Student: Which surface does this minibinder cover on its target, the YopX protein domain-containing protein from Paenibacillus?

The target sequence is MKIYINNIQRDVDEGYVIDFVSSYGVGVATYIGEKPAPNKECFVEVDIEGVLRWGEDIEKCSAKLYKIEKLGNLIWIYGTLESLDEDGYAILRIGESIVSLETSGQNFPIGSNIKVKSSNVKLYDVGY

The 73-residue starting design is MLIKVEEVHYEYLGYRIRIIVFFDEDEPEERKYLVTIRMEKGDDVREITVEYRAKNAEIVVAYAFRVVRKALA

Predicted structure:
């Protein structure tokens, strides 16, 4: 996913808590690695830490949206459930990007419009 | 025949990670990928090879990240 880093909120043991802008909206996450430059475009892999519970952390959405919303240190990610493996590994489609999810509980059907909340998002700078 | 379709590098928990994704061209309808992962930290060198079926290589790269997270957890 392509993002722009607006600012660095604080240093943490594993990296930097940042505010970012994407084509889908604004978010907050921990950037892993060396201190990033603010207002720089970068390509990141998005990792939502932990096991997300269907019906709690993952909710059905009535509309097809590709959106990221910031709510304090929490973000909501809106997309389409593109795939789900038998061990709970899921792919959330967000426009031209994907986010992988570790999930538990009773899933919604493949193709459902969903929203996912998390305060444990990590970003990794990826070289191609 | 296996053809290379992606190569990805990143750093995770102090390891230098290299992911190479191959597509199995002999059975394209099976959508099979072979993924090779090298994880290096000083003298610690680990390699993992897995097969994965997915809609496209983008999803396979995301899966490879998961394999790294589980291996180094």
């Amino acid at each position: 996913m392509k993002i722009y880093i607006n600012n660095i909120q604080r240093d943490v043991d594993e990296g930097y808590v940042i505010d970012f802008v994407s084509s889908y909206g604004v978010g907050v996450a921990t950037y892993i690695g060396e201190k990033p430059a603010p207002n720089k475009e970068c390509f990141v892999e998005v990792d939502i830490e932990g096991v997300l519970r269907w019906g709690e952390d993952i909710e059905k959405c009535s509309a097809k949206l590709y959106k990221i919303e910031k709510l304090g240190n929490l973000i909501w990610i809106y997309g389409t459930l593109e795939s789900l493996d038998e061990d709970g590994y899921a792919i959330l489609r967000i426009g031209e990007s994907i986010v992988s999810l570790e999930t538990s509980g009773q899933n919604f059907p493949i193709g459902s419009n969903i929203k996912v909340k998390s305060s444990n998002v990590k970003l990794y700078d990826v070289g191609y | 025949m296996l053809i290379k379709v992606e190569e990805v590098h990143y750093e995770y928990l102090g390891y230098r990670i290299r992911i190479i994704v191959f597509f199995d061209e002999d059975e394209p309808e099976e959508r099979k990928y072979l993924v090779t992962i090298r994880m290096e930290k000083g003298d610690d060198v680990r390699e993992i090879t897995v097969e994965y079926r997915a809609k496209n290589a983008e999803i396979v790269v995301a899966y490879a990240f998961r394999v790294v997270r589980k291996a180094l957890a």

Tutor: It covers strands and neighbouring loops where hydrophobic side chains lie among many acidic ones. The binder meets them mainly with its helix and first strand. All structures and binding outcomes here are computed, so however reasonable they look, none is a measurement. Each candidate edits the binder and is compared with the baseline, the best design so far.

Student: The first candidate has H9D, Y63F and F65R. On the first strand, His9 shares a backbone hydrogen bond with target Gly127. On the helix, Tyr63 meets target Tyr89, and Phe65 rests against target Glu45 and Val126.

Tutor: The modelled interface deteriorates. The hydrogen bonds to target Gly127 and Tyr89 disappear, and binder Arg65 touches only target Glu45. Any of these losses could contribute.

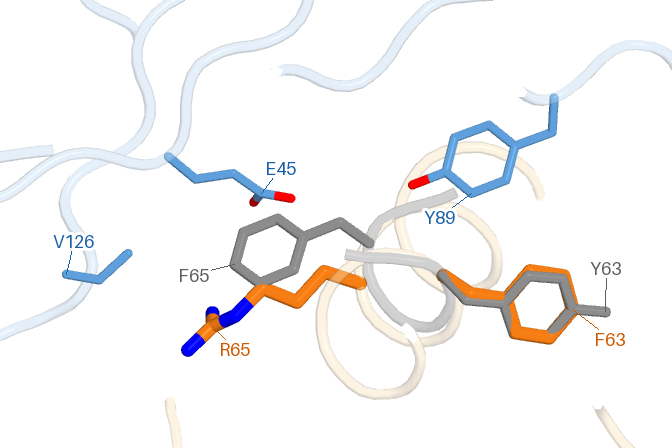
F65R and Y63F near target Glu45, Tyr89 and Val126, with old side chains gray, new ones orange and target residues blue. The close-ups each come from a single predicted structure, whose polar contacts are dashed; some don't hold up in repeat predictions, and the text doesn't count them.

Student: What about A62L? Ala62, in the helix, has a backbone hydrogen bond with target Tyr89.

Tutor: It is predicted to diminish binding greatly. Leucine reaches target Glu45, Ile98, Val99 and Ser100, but the binder shifts and loses its hydrogen bonds to target Tyr89. The original pose probably lacks room for it.

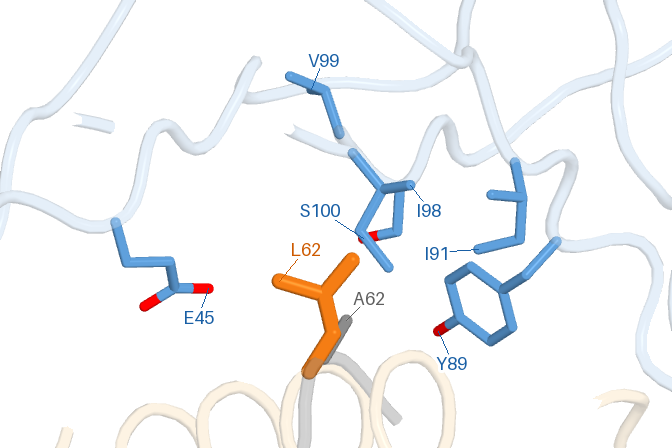
A62L among target Glu45, Tyr89, Ile98 and Ser100.

Student: And E6Y with Y63M? Strand residue Glu6 grazes target Tyr128, while Tyr63 both packs and hydrogen-bonds with target Tyr89.

Tutor: This candidate is predicted to bind more weakly. Tyr6 settles against target Tyr128, but Met63 hardly reaches target Tyr89, and the bond to target Gly127 goes. The losses seem to outweigh the new packing.

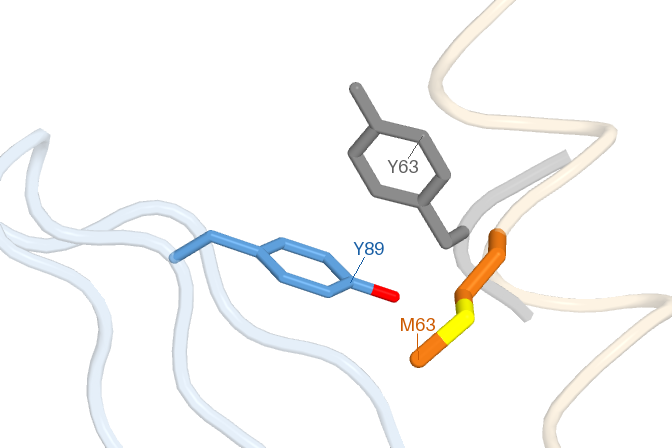
Y63M beside target Tyr89.

Student: Next come E6K, Y52L and R66K. Glu6 skims target Tyr128, and Tyr52, on the fourth strand, hydrogen-bonds to target Asp85. Helix residue Arg66 forms salt bridges with target Asp87 and Glu102 and leans on Tyr89.

Tutor: Together they are predicted to diminish binding. Lys66 finds a salt bridge with target Asp47, but Lys6 and Leu52 make no lasting contact. Giving up the earlier polar links may cost more than that bridge returns.

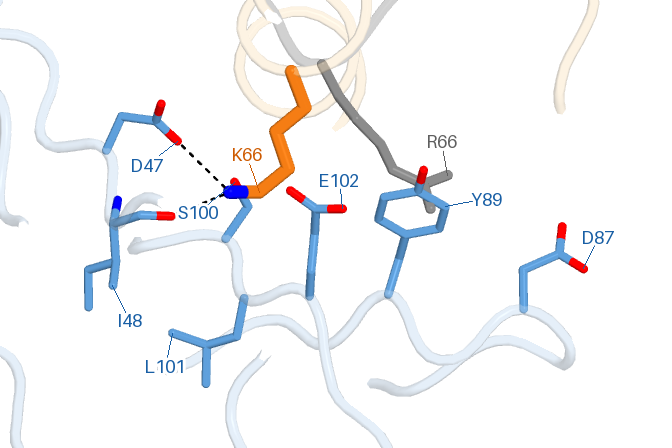
R66K with target Asp47, Asp87, Tyr89 and Glu102.

Student: What does E25A do? Glu25 sits in a binder loop with no stable target contact.

Tutor: Predicted binding is essentially unchanged. Alanine makes no contact either, which probably explains it. The starting design remains the baseline.

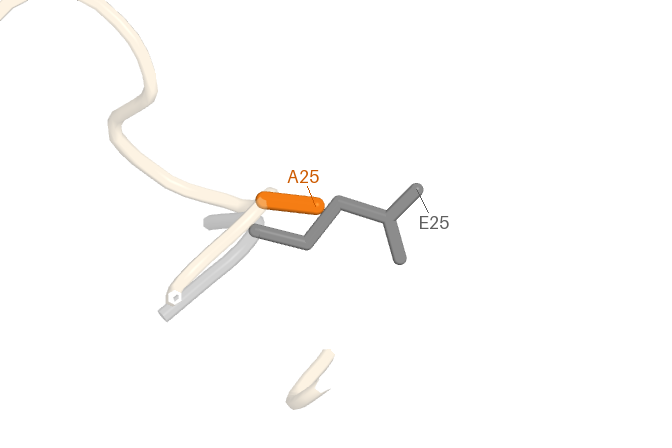
E25A, with no target residue near enough to draw.

Student: Suppose H9D and F65R come with V61L. His9 bonds to target Gly127, Phe65 touches target Glu45 and Val126, and helix residue Val61 has no steady partner.

Tutor: The modelled interface deteriorates sharply. Asp9 loses the backbone bond, Leu61 gains no partner, and Arg65 keeps both neighbours. Aspartate tends to suit strands poorly, but the contacts don't explain so large a drop.

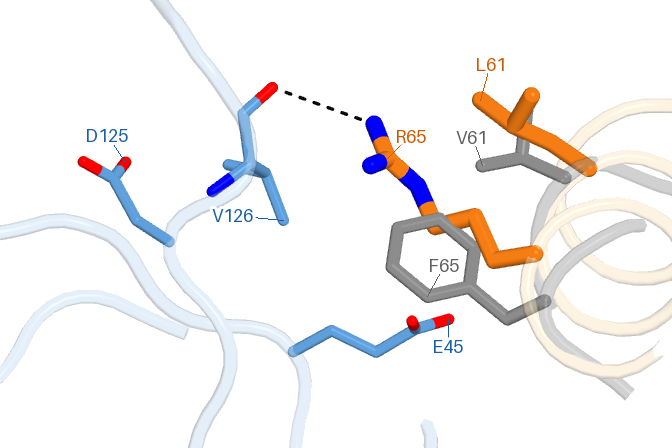
F65R and V61L near target Glu45, Asp125 and Val126.

Student: How about Y52R, A62S and Y63F? Tyr52 bonds to target Asp85, and Ala62 and Tyr63 to target Tyr89.

Tutor: The design is predicted to bind more weakly. Arg52 bridges to target Asp85 and Asp87, Ser62 bonds to target Glu45, and Phe63 keeps its contacts. However, binder Arg66 loses target Asp87, and binder His9 its bond to target Gly127, so new links may just displace old ones.

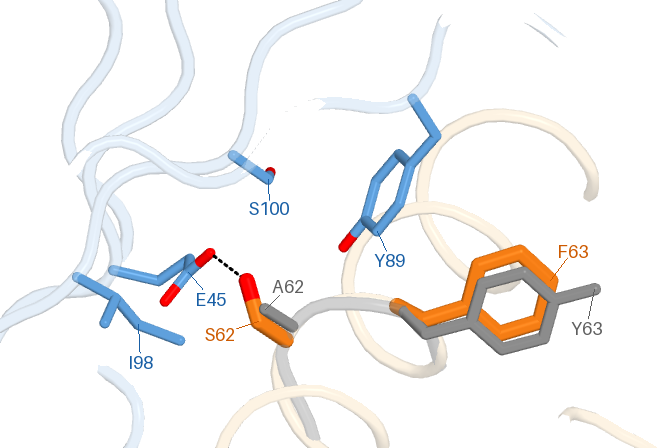
A62S and Y63F with target Glu45, Tyr89, Ile98 and Ser100.

Student: Then I3V, E6D and Y52K? Ile3, on the first strand, has no steady contact, Glu6 brushes target Tyr128, and Tyr52 bonds to target Asp85.

Tutor: These are predicted to diminish binding. Lys52 forms a salt bridge with target Asp85, while Val3 and Asp6 hold on to nothing. Binder Glu11 comes close to target Glu34, a possible repulsion, but the cause is unclear.

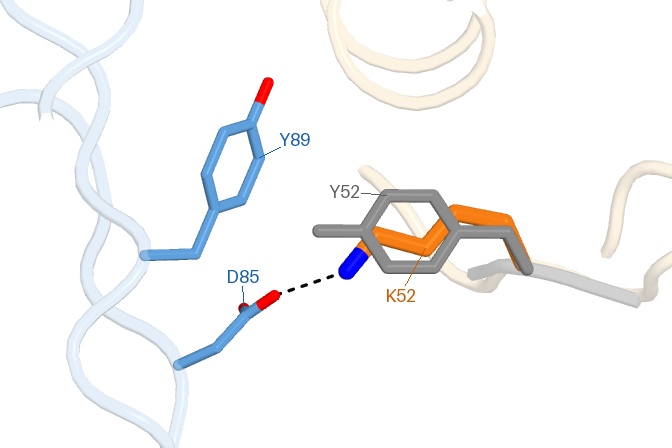
Y52K beside target Asp85 and Tyr89.

Student: Consider E7A, Y10F and R66L. On the first strand, Glu7 lightly touches target Gly127 and Tyr128, and Tyr10 grazes target Asp125 and Val126. Arg66 bridges to target Asp87 and Glu102.

Tutor: This one is predicted to bind far more weakly. Ala7 changes little, Phe10 lies against target Tyr124 and Val126, and Leu66 against target Tyr89, Ser100 and Leu101. Leucine offers the nearby acids no polar partner, a plausible part of the cost.

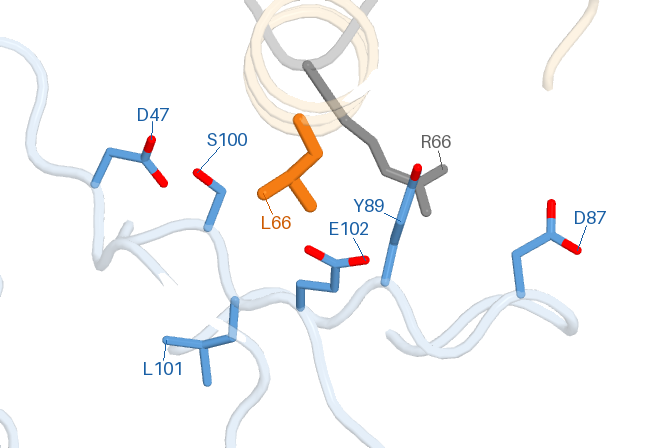
R66L among target Asp87, Tyr89, Ser100, Leu101 and Glu102.

Student: What of H9Y, E58F and Y63F? His9 and Tyr63 bond to target Gly127 and Tyr89, respectively. Helix residue Glu58 forms a salt bridge with target Arg93 and rests on Ile98.

Tutor: The modelled interface deteriorates severely, and the binder cannot be placed reliably, so there are no new contacts to read. Phenylalanine cannot keep the salt bridge, which makes it one suspect.

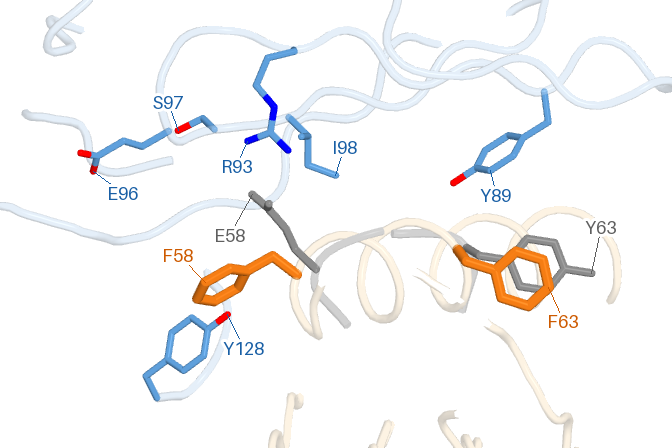
E58F and Y63F with target Tyr89, Arg93 and Ile98.

Student: And E58L with A62W, where Glu58 pairs with target Arg93 and Ala62 bonds to target Tyr89?

Tutor: They are predicted to diminish binding drastically, again leaving the pose uncertain. The lost charge could be responsible, as could crowding at binder position 62, where even leucine seems too large.

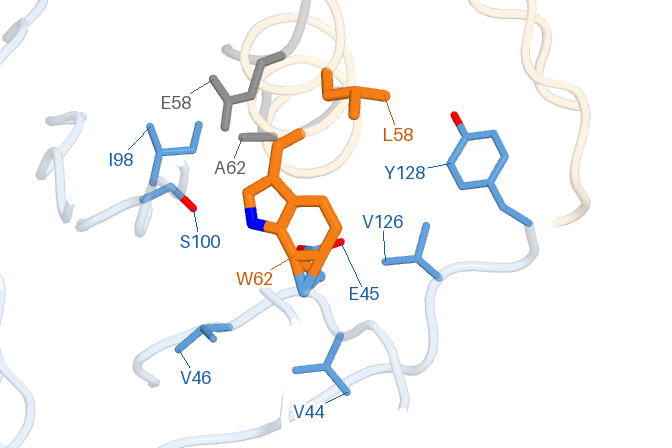
A62W and E58L near target Glu45, Ile98 and Ser100.

Student: What happens with I59H? Ile59, in the helix, lies against target Ile91 and Ile98.

Tutor: It is predicted to boost binding, and this becomes the baseline. His59 keeps target Ile91 and hydrogen-bonds to target Glu82, which also gains a salt bridge from binder Lys55. Histidine probably suits this boundary between hydrophobic and acidic surface.

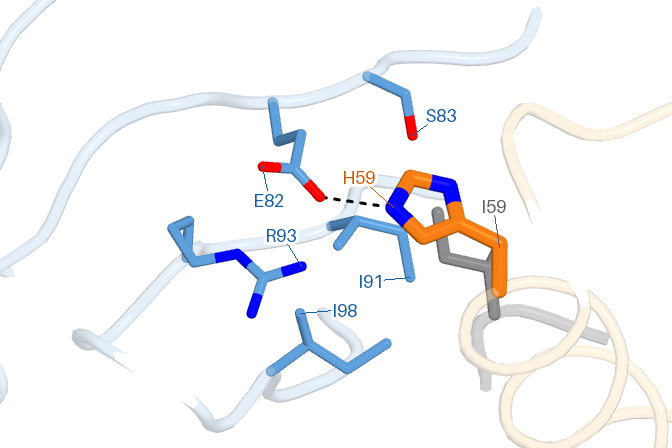
I59H with target Glu82, Ile91 and Ile98.

Student: From there, K55R and E58Y? Loop residue Lys55 pairs with target Glu82, and Glu58 with target Arg93.

Tutor: The candidate is predicted to bind much more weakly and has no dependable pose. Arginine preserves its position's charge and tyrosine doesn't, so suspicion falls mainly on E58Y.

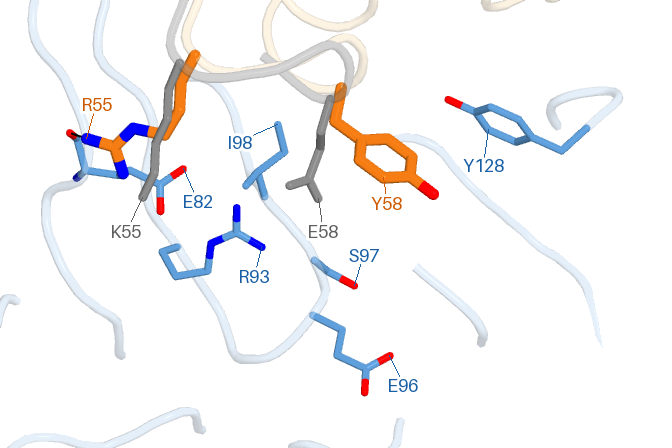
E58Y and K55R near target Glu82, Arg93 and Ile98.

Student: Now take Y52K, H59I and F65I. Tyr52 bonds to target Asp85, His59 to target Glu82, and Phe65 touches target Glu45 and Val126.

Tutor: The modelled interface improves, and all three edits enter the baseline. Lys52 bridges to target Asp85, and Ile65 fits against target Glu45 and Tyr124. Binder Tyr10 and Tyr12 gain packing on target Tyr124 and Ile32, respectively. Ile59 keeps target Ile91, but the links to target Glu82 go. Since H59I undoes a gain and Y52K also appears in a losing set, F65I may be the helpful edit, though it is never isolated.

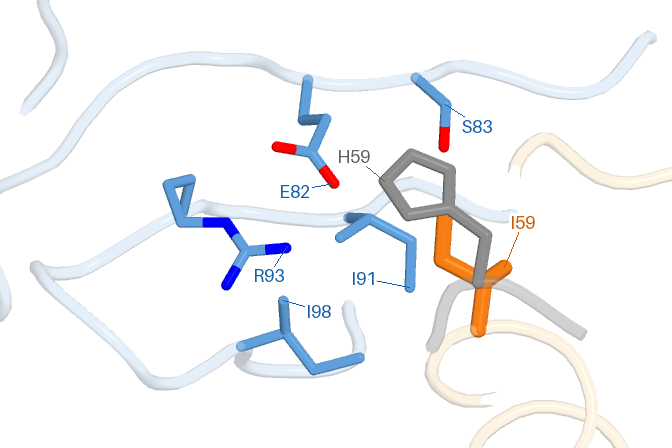
H59I beside target Glu82, Ile91 and Ile98.

Student: What about Y10N, E11R and L13M? Tyr10 covers target Tyr124 and Val126, Glu11 lies near target Glu34, and loop residue Leu13 touches target Glu14.

Tutor: They are predicted to diminish binding. Asn10 and Arg11 only skim the target, and Met13 loses contact. The lost packing apparently outweighs any relief from charge repulsion.

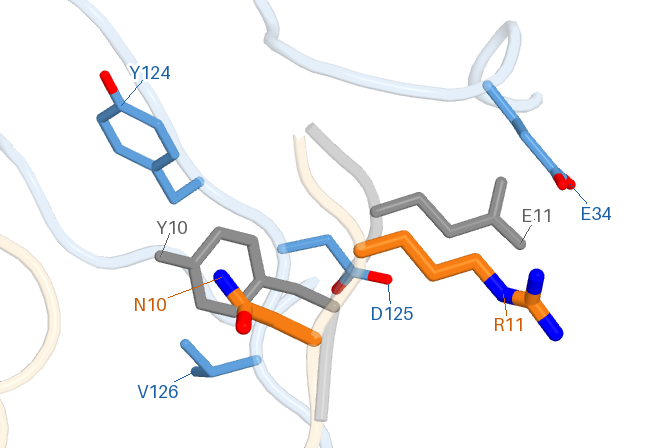
Y10N and E11R with target Glu34, Tyr124, Asp125 and Val126.

Student: And I59H with R66Y? Ile59 touches target Ile91, while Arg66 bridges to target Asp87 and Glu102 and leans on Tyr89.

Tutor: This design is predicted to bind more tightly and becomes the baseline. Binder His59 and Lys55 regain their links to target Glu82, and Tyr66 lies against target Tyr89 and Glu102. Unlike leucine, tyrosine offers a broad ring with a polar tip, which may make up for the salt bridges. I59H already helps alone, so the share due to R66Y is uncertain.

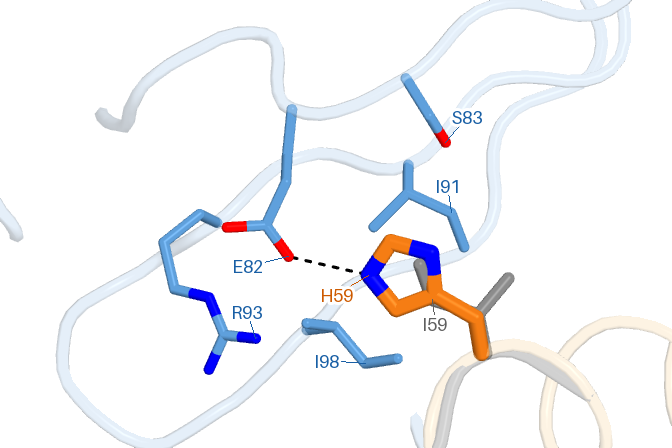
I59H near target Glu82, Ser83 and Ile91.

Student: How do E58K and R69Y fare? Glu58 pairs with target Arg93. Helix residue Arg69 bridges to target Asp47 and touches Glu49.

Tutor: The modelled interface deteriorates greatly, with no trustworthy placement. Lysine would face a positive target residue, and tyrosine removes a positive charge beside two acids. Either could be costly.

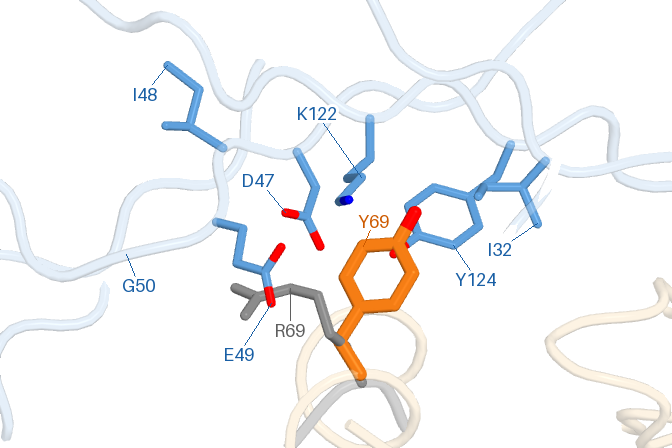
R69Y, overlaid on the earlier design's pose, near target Asp47, Glu49 and Tyr124.

Student: What about E30K with Y66R? Loop residue Glu30 has no stable contact, and Tyr66 rests on target Tyr89 and Glu102.

Tutor: The pair is predicted to diminish binding. Arg66 keeps both neighbours and bridges to target Glu102, but binder Arg69 loses packing on target Asp47. Lys30 has no steady partner, which suggests that tyrosine suits position 66 better here.

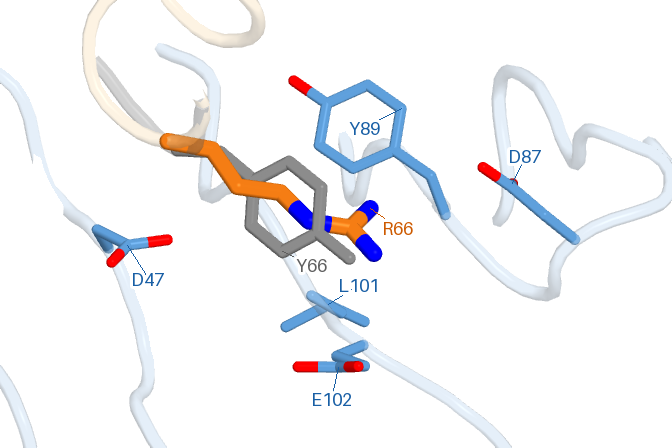
Y66R with target Asp47, Tyr89 and Glu102.

Student: And E58N? Glu58 has its bridge to target Arg93 and its packing on Ile98.

Tutor: The candidate is predicted to bind more weakly. Asn58 keeps target Ile98 and hydrogen-bonds to target Glu45, but the salt bridge is gone, and binder Lys55 sits near the similarly charged target Arg93. This single edit is the clearest sign that the negative charge matters.

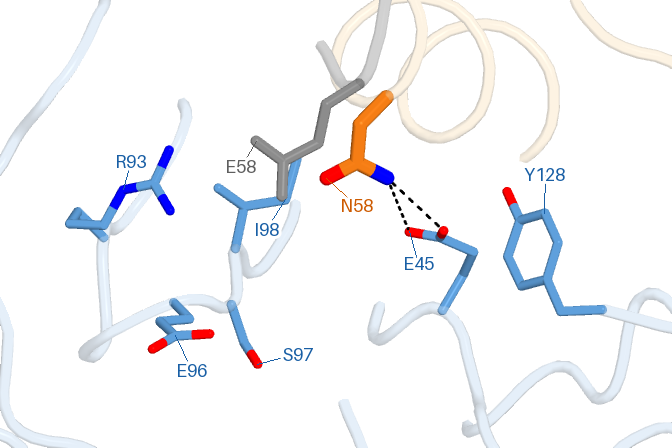
E58N among target Glu45, Arg93 and Ile98.

Student: Which design is best overall?

Tutor: The one carrying Y52K, I59H, F65I and R66Y, which is predicted to bind far more tightly than the start, with a confidently modelled interface.

Its sequence is MLIKVEEVHYEYLGYRIRIIVFFDEDEPEERKYLVTIRMEKGDDVREITVEKRAKNAEHVVAYAIYVVRKALA

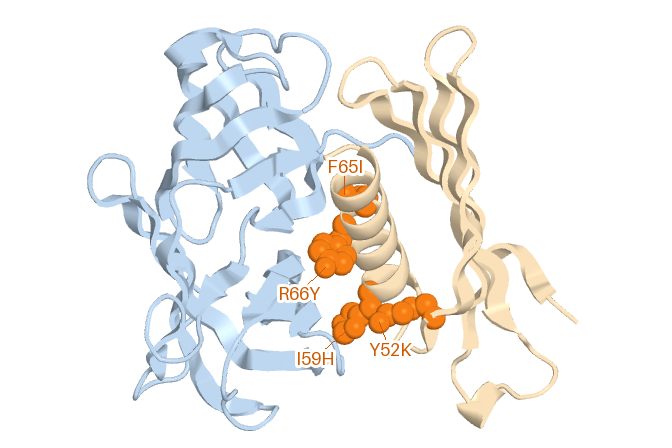
The whole final complex, with the target pale blue, the binder pale orange and side chains that differ from the start as orange spheres.

Student: So what does this target want from a binder?

Tutor: The predictions favor a helix that matches the target's charges while covering its hydrophobic patches. Best supported are an acid at binder position 58, facing target Arg93, and histidine at 59, between target Glu82 and Ile91. With less certainty, since these edits come in groups, they favor tyrosines at 63 and 66 against target Tyr89 and isoleucine at 65 against target Glu45 and Tyr124. Positive side chains at 52, 55 and 69 meet target Asp85, Glu82 and Asp47, respectively.

On the first strand, they favor keeping His9's backbone bond to target Gly127, with Val8, Tyr10 and Tyr12 covering the patch around target Tyr124, Val126 and Tyr128. They argue against bulk at binder position 62 and against replacing Glu58, and more tentatively against aspartate at 9, arginine at 65 and leucine at 66. Extra contacts seem to be of little use when they dislodge the ones already in place.